# Substitutions in an antibody Fv modelled against an antibiotic biosynthesis monooxygenase

The target was an antibiotic biosynthesis monooxygenase from Actinomycetes, or possibly one domain of it. Its site combined a helical surface of hydrophobic and basic residues with an adjoining acidic loop. All structures and binding effects described here were computed, and none was measured.

Target sequence: MFAVTRLRVPEDDVPAFTAAVDALLAALAARPGHRGGDVGRCVDDPALWALVTRWDGVGAYRRALSAAEVKIAGAPVWVHALDEPGVYDPI

Starting Fv: VH: EVQLEESGGGLVTPGGSLRLSCAASGYTSIVIFMSWVRQTPEKRLEWVAFISVADDSTSYPDTVKGRFTISRDDAKNTLYLQMSSLQSEDTAMYYCTRYTLAHTWYWGRGTTLTVSS VL: QAVVTQESALTTSPGETVTLTCRSSTGAITDGNYANWVQEKPDHLFTGLIGATKKRYAGVPVRFSGSLIGGKAALTITGAQTEDEAIYFCALLGSNYIVFGGGTKLTVL

Predicted starting complex, target first:
Amino acid sequence: MFAVTRLRVPEDDVPAFTAAVDALLAALAARPGHRGGDVGRCVDDPALWALVTRWDGVGAYRRALSAAEVKIAGAPVWVHALDEPGVYDPI
Amino acid sequence: EVQLEESGGGLVTPGGSLRLSCAASGYTSIVIFMSWVRQTPEKRLEWVAFISVADDSTSYPDTVKGRFTISRDDAKNTLYLQMSSLQSEDTAMYYCTRYTLAHTWYWGRGTTLTVSS
Amino acid sequence: QAVVTQESALTTSPGETVTLTCRSSTGAITDGNYANWVQEKPDHLFTGLIGATKKRYAGVPVRFSGSLIGGKAALTITGAQTEDEAIYFCALLGSNYIVFGGGTKLTVL
């Protein structure tokens, strides 16, 4: 499965955001069931970003989000997150 | 738009039992935890039950441990609070809450429990 | 055992800036405490305002902002309005528990 988190990041926050999301991706990659991840900036709206991660299942994703290292690294990232559904089953 | 709606409150005599339900509607980012919070007649807020969505582990303060049980039904998008051995100190407005990945804490409208002879 | 302390009451006027604070007995509040601010209006209506120290919820007016000041969590209302008269609760979120402050009654005259 894969998870998509969209984020709105003001231009002034971009340097801190990119450092924080790099740390978050590294923390997530260390978790059991992690299968890949990437972050991108929207071409059409530069304030919009997407964090995409792949997991063995929704359970692995949920457990990764609850890990202490992920909570610490994720706090400055998730402050930018849109509160919307983001967990997908591949077809 | 997320909405949380509690039900099942009422008047109960001491030692009685009651089950609260909370139906959720709307869409959010992934839910991290759900909780029941009460406001006492003295206007104090107290957490009374906590469930982690990651592993369904539960936690309770000592004041209600052994008497209250939180549970959830994902298929019905519903949170429950089973209460037993109720005492007058349990009289309060009870709120269902949930906290999401996007650091958003949703609260229901509340349901009243009165424990009285 | 953490105790979260807030001002019991504050008075402000329309257009003024007011700051509410939230202090923990166990030490300085950090981003790892996930400080939340919720507003209670009459008849027991609770609305979330700020999560994770500074995240303004969707639909919350921009005059509300959250921060850390001197080891305390702070809620600042820049240009208070009469409808901001309410009780404001601070909450710190642990891994499996929640600690609430006693609430601040804000009066807008």

Numbering is sequential along each chain. HC and LC mark the antibody's heavy and light chains, and residues without a prefix belong to the target. Each design was made from the running best, initially the starting Fv, and compared with it.

## HC L101K

HC L101, in CDR-H3, lay against the helical residues L65 and W78. With lysine there, the modelled interaction became much weaker. The lysine kept both contacts and hydrogen-bonded to T5, while HC I30 lost touch with L65. Burying a charge among hydrophobic residues probably cost more than new hydrogen bonds returned.

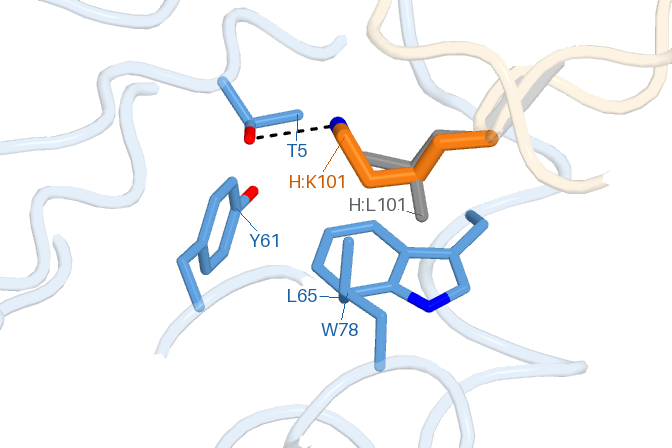
HC L101K is shown with T5, Y61, L65 and W78, with the old side chain gray, the new one orange and target residues blue. In every panel, a dashed line is a polar contact in that particular model; the text counts only contacts that most of the models share.

## HC A102G

The neighbouring HC A102 rested on loop residues A81 and D83. The glycine design scored far below the running best. Glycine only grazed those residues, and HC T100 no longer packed against D83. The methyl group likely filled a small space, and its removal may also have loosened CDR-H3.

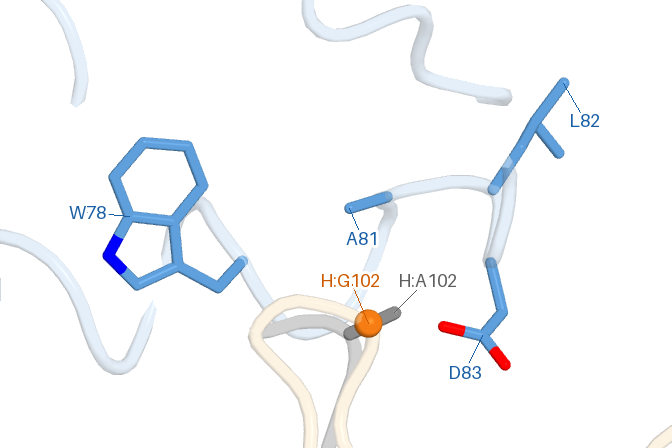
HC A102G is shown with W78, A81, L82 and D83.

## HC S29A

In CDR-H1, HC S29 hydrogen-bonded to D83 through its hydroxyl and to D83 and E84 through its backbone. Alanine left the score essentially unchanged. The backbone bonds and the packing against D83 survived, suggesting that the hydroxyl added little. Serine was retained.

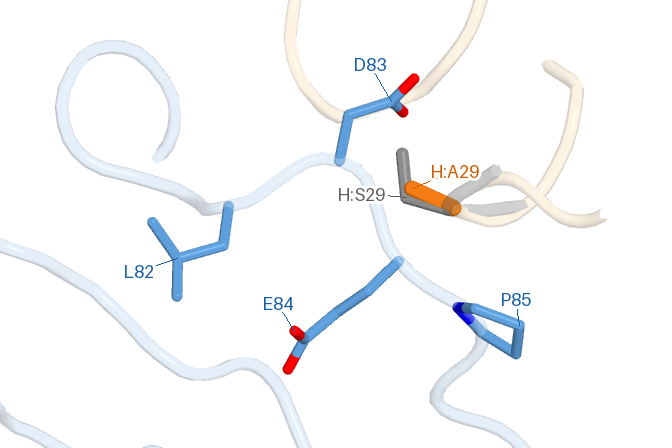
HC S29A is shown beside L82, D83, E84 and P85.

## LC Y34Q

LC Y34, in CDR-L1, touched A75 and hydrogen-bonded to the K71 backbone. The glutamine design scored about level with the running best and was not adopted. Glutamine made no stable target contact, so the tyrosine's contacts apparently contributed little.

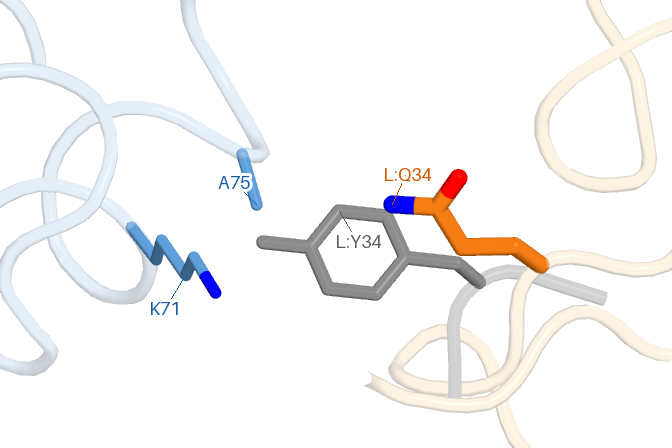
LC Y34Q is shown with K71 and A75.

## HC S52E

HC S52, in CDR-H2, had no consistent contact with the target. Glutamate strengthened the modelled interaction, and this design became the running best.

The new side chain only brushed S66. Elsewhere, the HC V31 backbone gained a hydrogen bond to R62, and the framework residue HC R72 no longer sat near that like-charged arginine, although LC Y34 lost its bond to K71. The benefit may therefore have been indirect, arising from a better arrangement around R62.

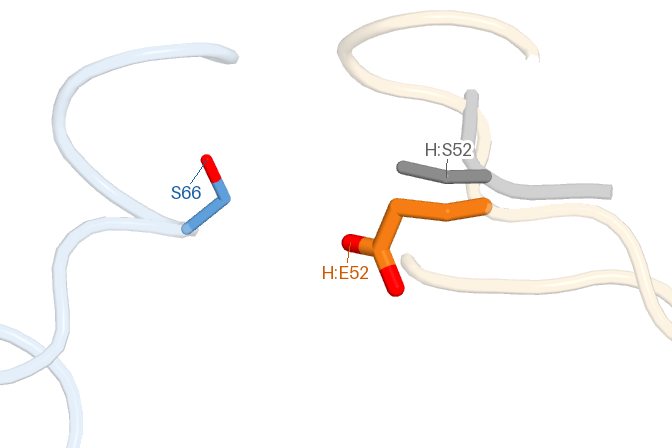
HC S52E is shown next to S66.

## LC D31E

LC D31, in CDR-L1, formed no lasting target contact. Lengthening it to glutamate made no appreciable difference to the score, and aspartate was kept. Glutamate did not engage the target either, as might be expected for a conservative substitution outside the interface.

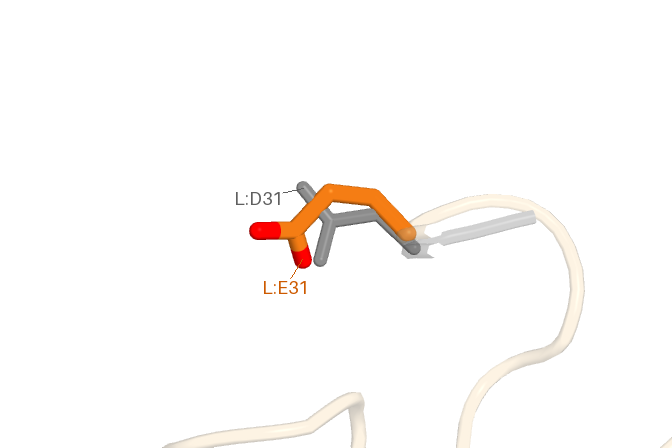
LC D31E is shown with no target residue near enough to draw.

## HC T28N

HC T28, in CDR-H1, skimmed D83, E84 and P85. The asparagine design was inferior by the score. Its contact with those residues was equally marginal, and HC S29 and LC K55 even gained hydrogen bonds to the target backbone. The contacts did not explain the decline.

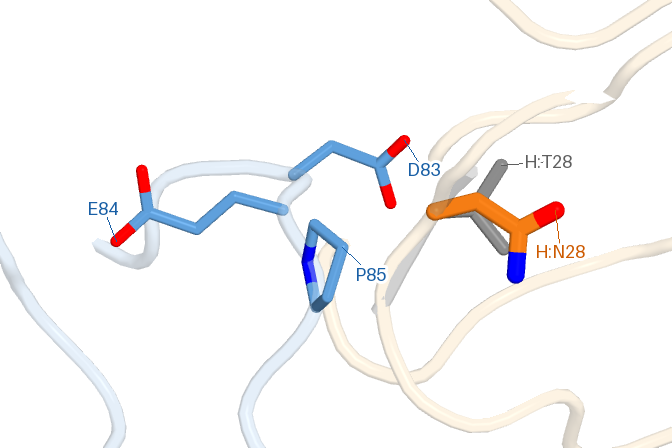
HC T28N is shown with D83, E84 and P85.

## HC V53W

HC V53, in CDR-H2, packed against R62. Tryptophan weakened the modelled interaction greatly. It still touched R62, but the HC V31 backbone bond disappeared and HC R72 again lay close to R62. The bulky ring seemingly undid the arrangement that had accompanied HC S52E.

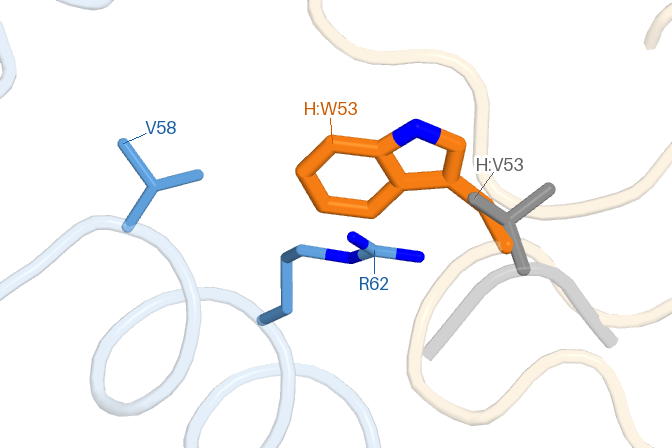
HC V53W is shown with V58 and R62.

## HC A102Q

Glutamine replaced HC A102, whose methyl group sat against A81 and D83. This design was far inferior by the score. The complex could not be modelled reliably, so no new contacts could be assigned. Too little room for the longer side chain was a plausible cause.

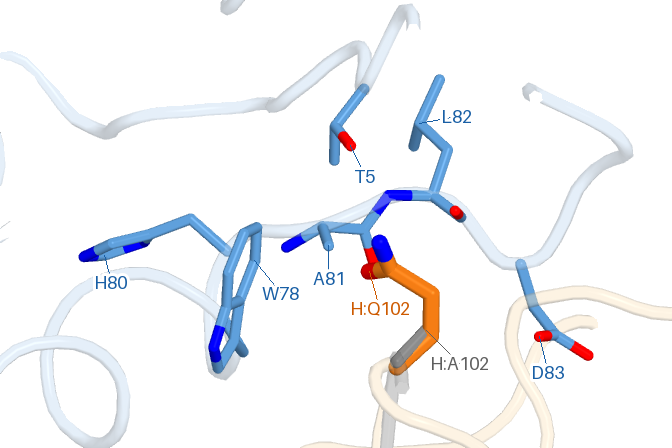
HC A102Q, laid onto the earlier design's pose, is shown with T5, W78, H80, A81, L82 and D83.

## HC A102R

The same alanine, in contact with A81 and D83, was changed to arginine. The design scored far below the running best. Arginine formed a salt bridge with D83, bonded to its backbone and touched E84. However, the binding pose shifted, separating HC Y27 from P85 and breaking the hydrogen bonds between HC S29 and D83.

Taken with the glycine and glutamine results, this pointed to a space sized for alanine, where even a complementary charge could not offset excess bulk.

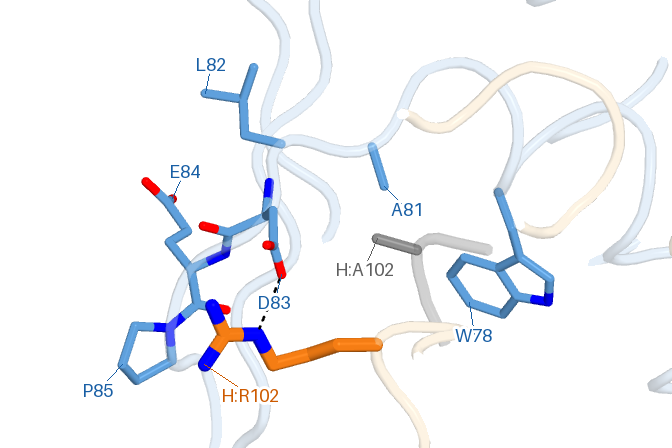
HC A102R is shown with W78, A81, L82, D83, E84 and P85.

## HC Y106D

HC Y106, in CDR-H3, both packed against D83 and hydrogen-bonded to it. The modelled interaction became weaker with aspartate. Both contacts gave way to a close approach of negative charges, and HC S29 and HC T100 also stopped packing against D83. Repulsion and the loss of the tyrosine's contacts probably both contributed.

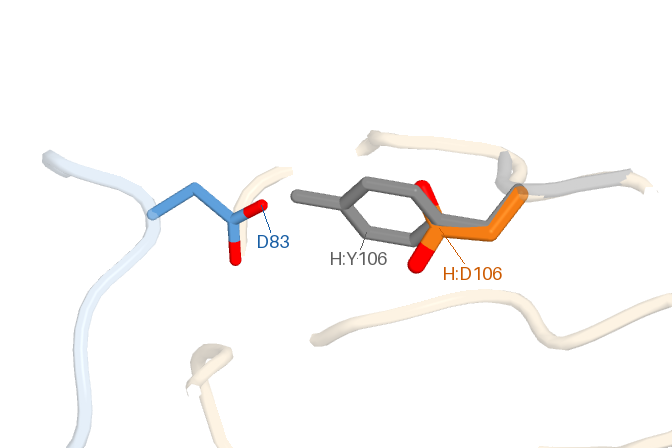
HC Y106D is shown beside D83.

## HC T104I

HC T104, in CDR-H3, made only glancing contact with D83. The isoleucine design was superior by the score and was carried forward, together with HC S52E. Isoleucine packed against D83, and LC K55 gained a hydrogen bond to the W78 backbone. The somewhat larger side chain likely closed a gap while preserving threonine's branched shape.

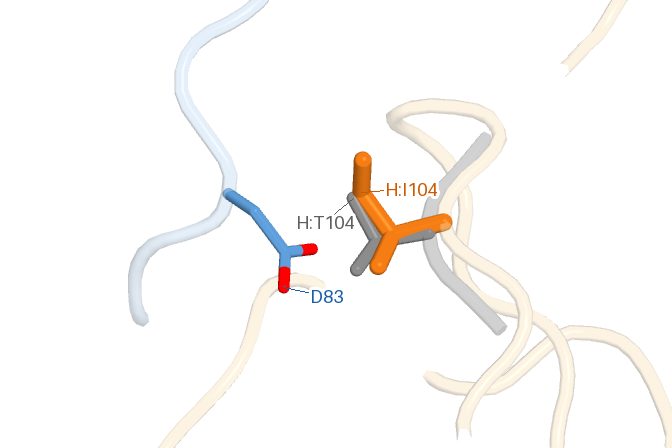
HC T104I is shown with D83.

## HC S29N

Asparagine replaced HC S29, which had side-chain and backbone bonds to D83 and a backbone bond to E84. This design scored below the running best. Asparagine kept the backbone bonds and lost the side-chain bond to D83, instead touching E84 and bonding to its backbone. Because alanine had earlier shed the same D83 bond without penalty, accommodating the larger amide was the likelier problem.

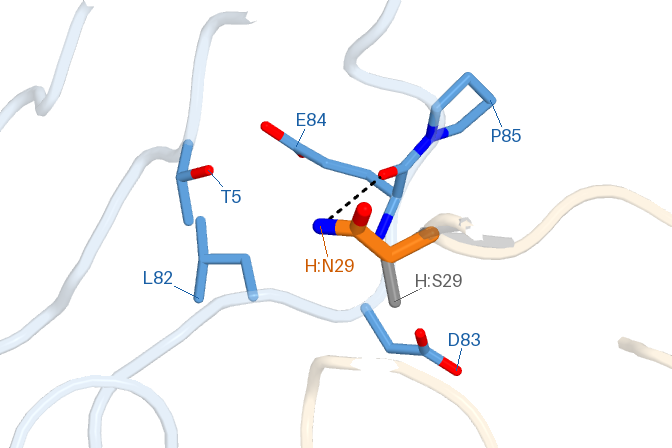
HC S29N is shown with T5, L82, D83, E84 and P85.

## HC H103L

HC H103, in CDR-H3, lay on W78 and V79. With leucine the modelled interaction grew stronger, giving a new running best. Leucine touched the same residues, and its nonpolar side chain probably suited them better than the polar imidazole. HC E52 also gained a hydrogen bond to S66, and HC I32 took over from HC I30 against L65.

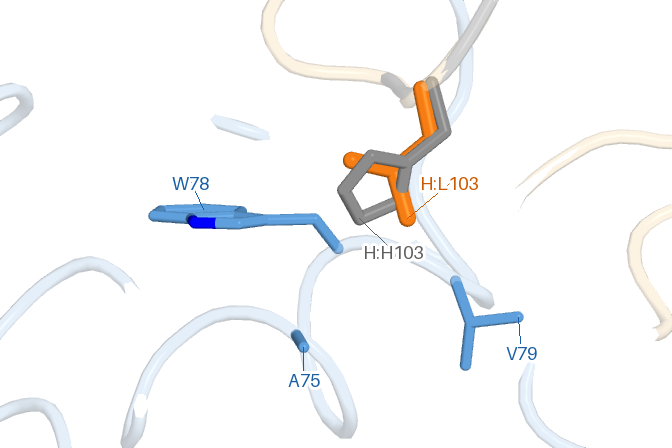
HC H103L is shown with A75, W78 and V79.

## LC S95T

LC S95, in CDR-L3, only just reached K71. The threonine design was comparable by the score and was not kept. Its contact with K71 remained faint, so the added methyl group apparently found nothing to pack against.

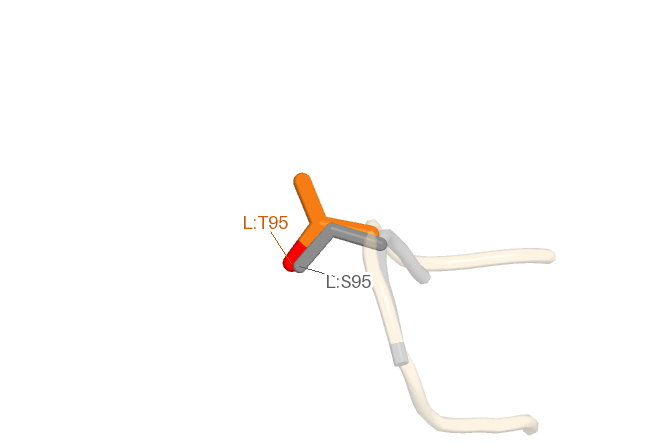
LC S95T is shown with no target residue within drawing distance.

## LC S95D

The same serine at the fringe of K71 was replaced by aspartate. The score hardly moved, and the running best stood. Aspartate formed no salt bridge and merely brushed K71, while HC E52 lost its bond to S66. An opposite charge so loosely placed seemed to offer little.

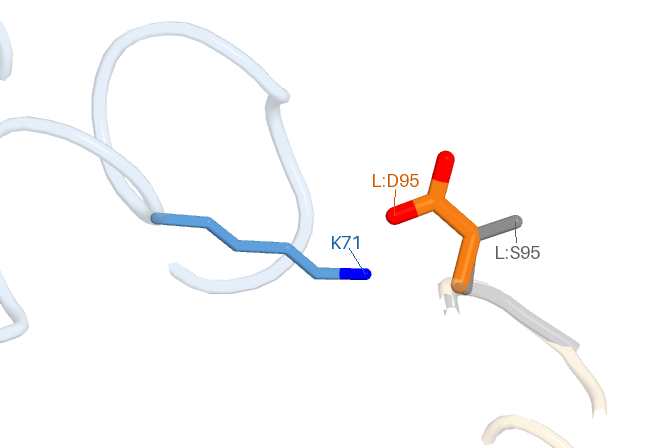
LC S95D is shown near K71.

## HC S52E + HC T104I + HC H103L

The best design overall carried HC S52E + HC T104I + HC H103L and an unchanged light chain. It scored far above the starting Fv, and its interface was predicted with confidence.

Final Fv: VH: EVQLEESGGGLVTPGGSLRLSCAASGYTSIVIFMSWVRQTPEKRLEWVAFIEVADDSTSYPDTVKGRFTISRDDAKNTLYLQMSSLQSEDTAMYYCTRYTLALIWYWGRGTTLTVSS VL: QAVVTQESALTTSPGETVTLTCRSSTGAITDGNYANWVQEKPDHLFTGLIGATKKRYAGVPVRFSGSLIGGKAALTITGAQTEDEAIYFCALLGSNYIVFGGGTKLTVL

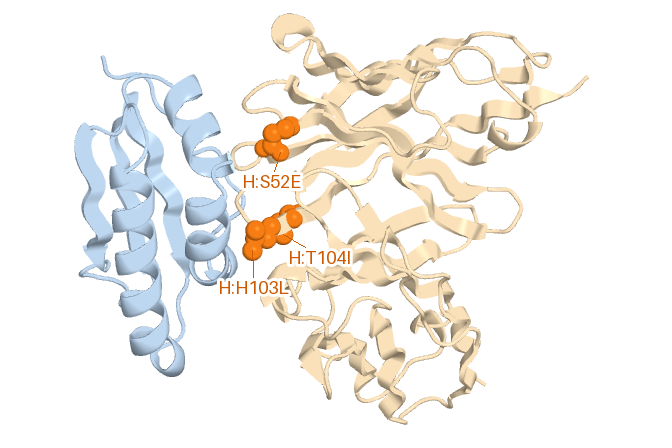
The whole final complex is shown with the target pale blue, the binder pale orange and the side chains of HC S52E + HC T104I + HC H103L as orange spheres.

The predictions favored an interface carried mainly by the heavy chain. At the acidic loop, D83 was held by hydrogen bonds from HC T100, HC Y106 and the HC S29 backbone, with close packing from HC A102 and HC I104. The hydrophobic surface of L65, W78 and V79 was best served by leucines at HC 101 and HC 103. Near R62 and S66, the preferred pairing was glutamate at HC 52 with a compact valine at HC 53. LC K55 bonded to the backbone of W78, V79 and A81 but was never varied, and the light-chain substitutions tested made little difference.

The predictions argued against lysine at HC 101, an acid facing D83 at HC 106, a bulky ring at HC 53, and asparagine at HC 28 or HC 29. At HC 102, they favored alanine over both smaller and larger residues. Overall, they rewarded side chains that matched the size and polarity of the local surface, and an added hydrogen bond or salt bridge was not enough on its own.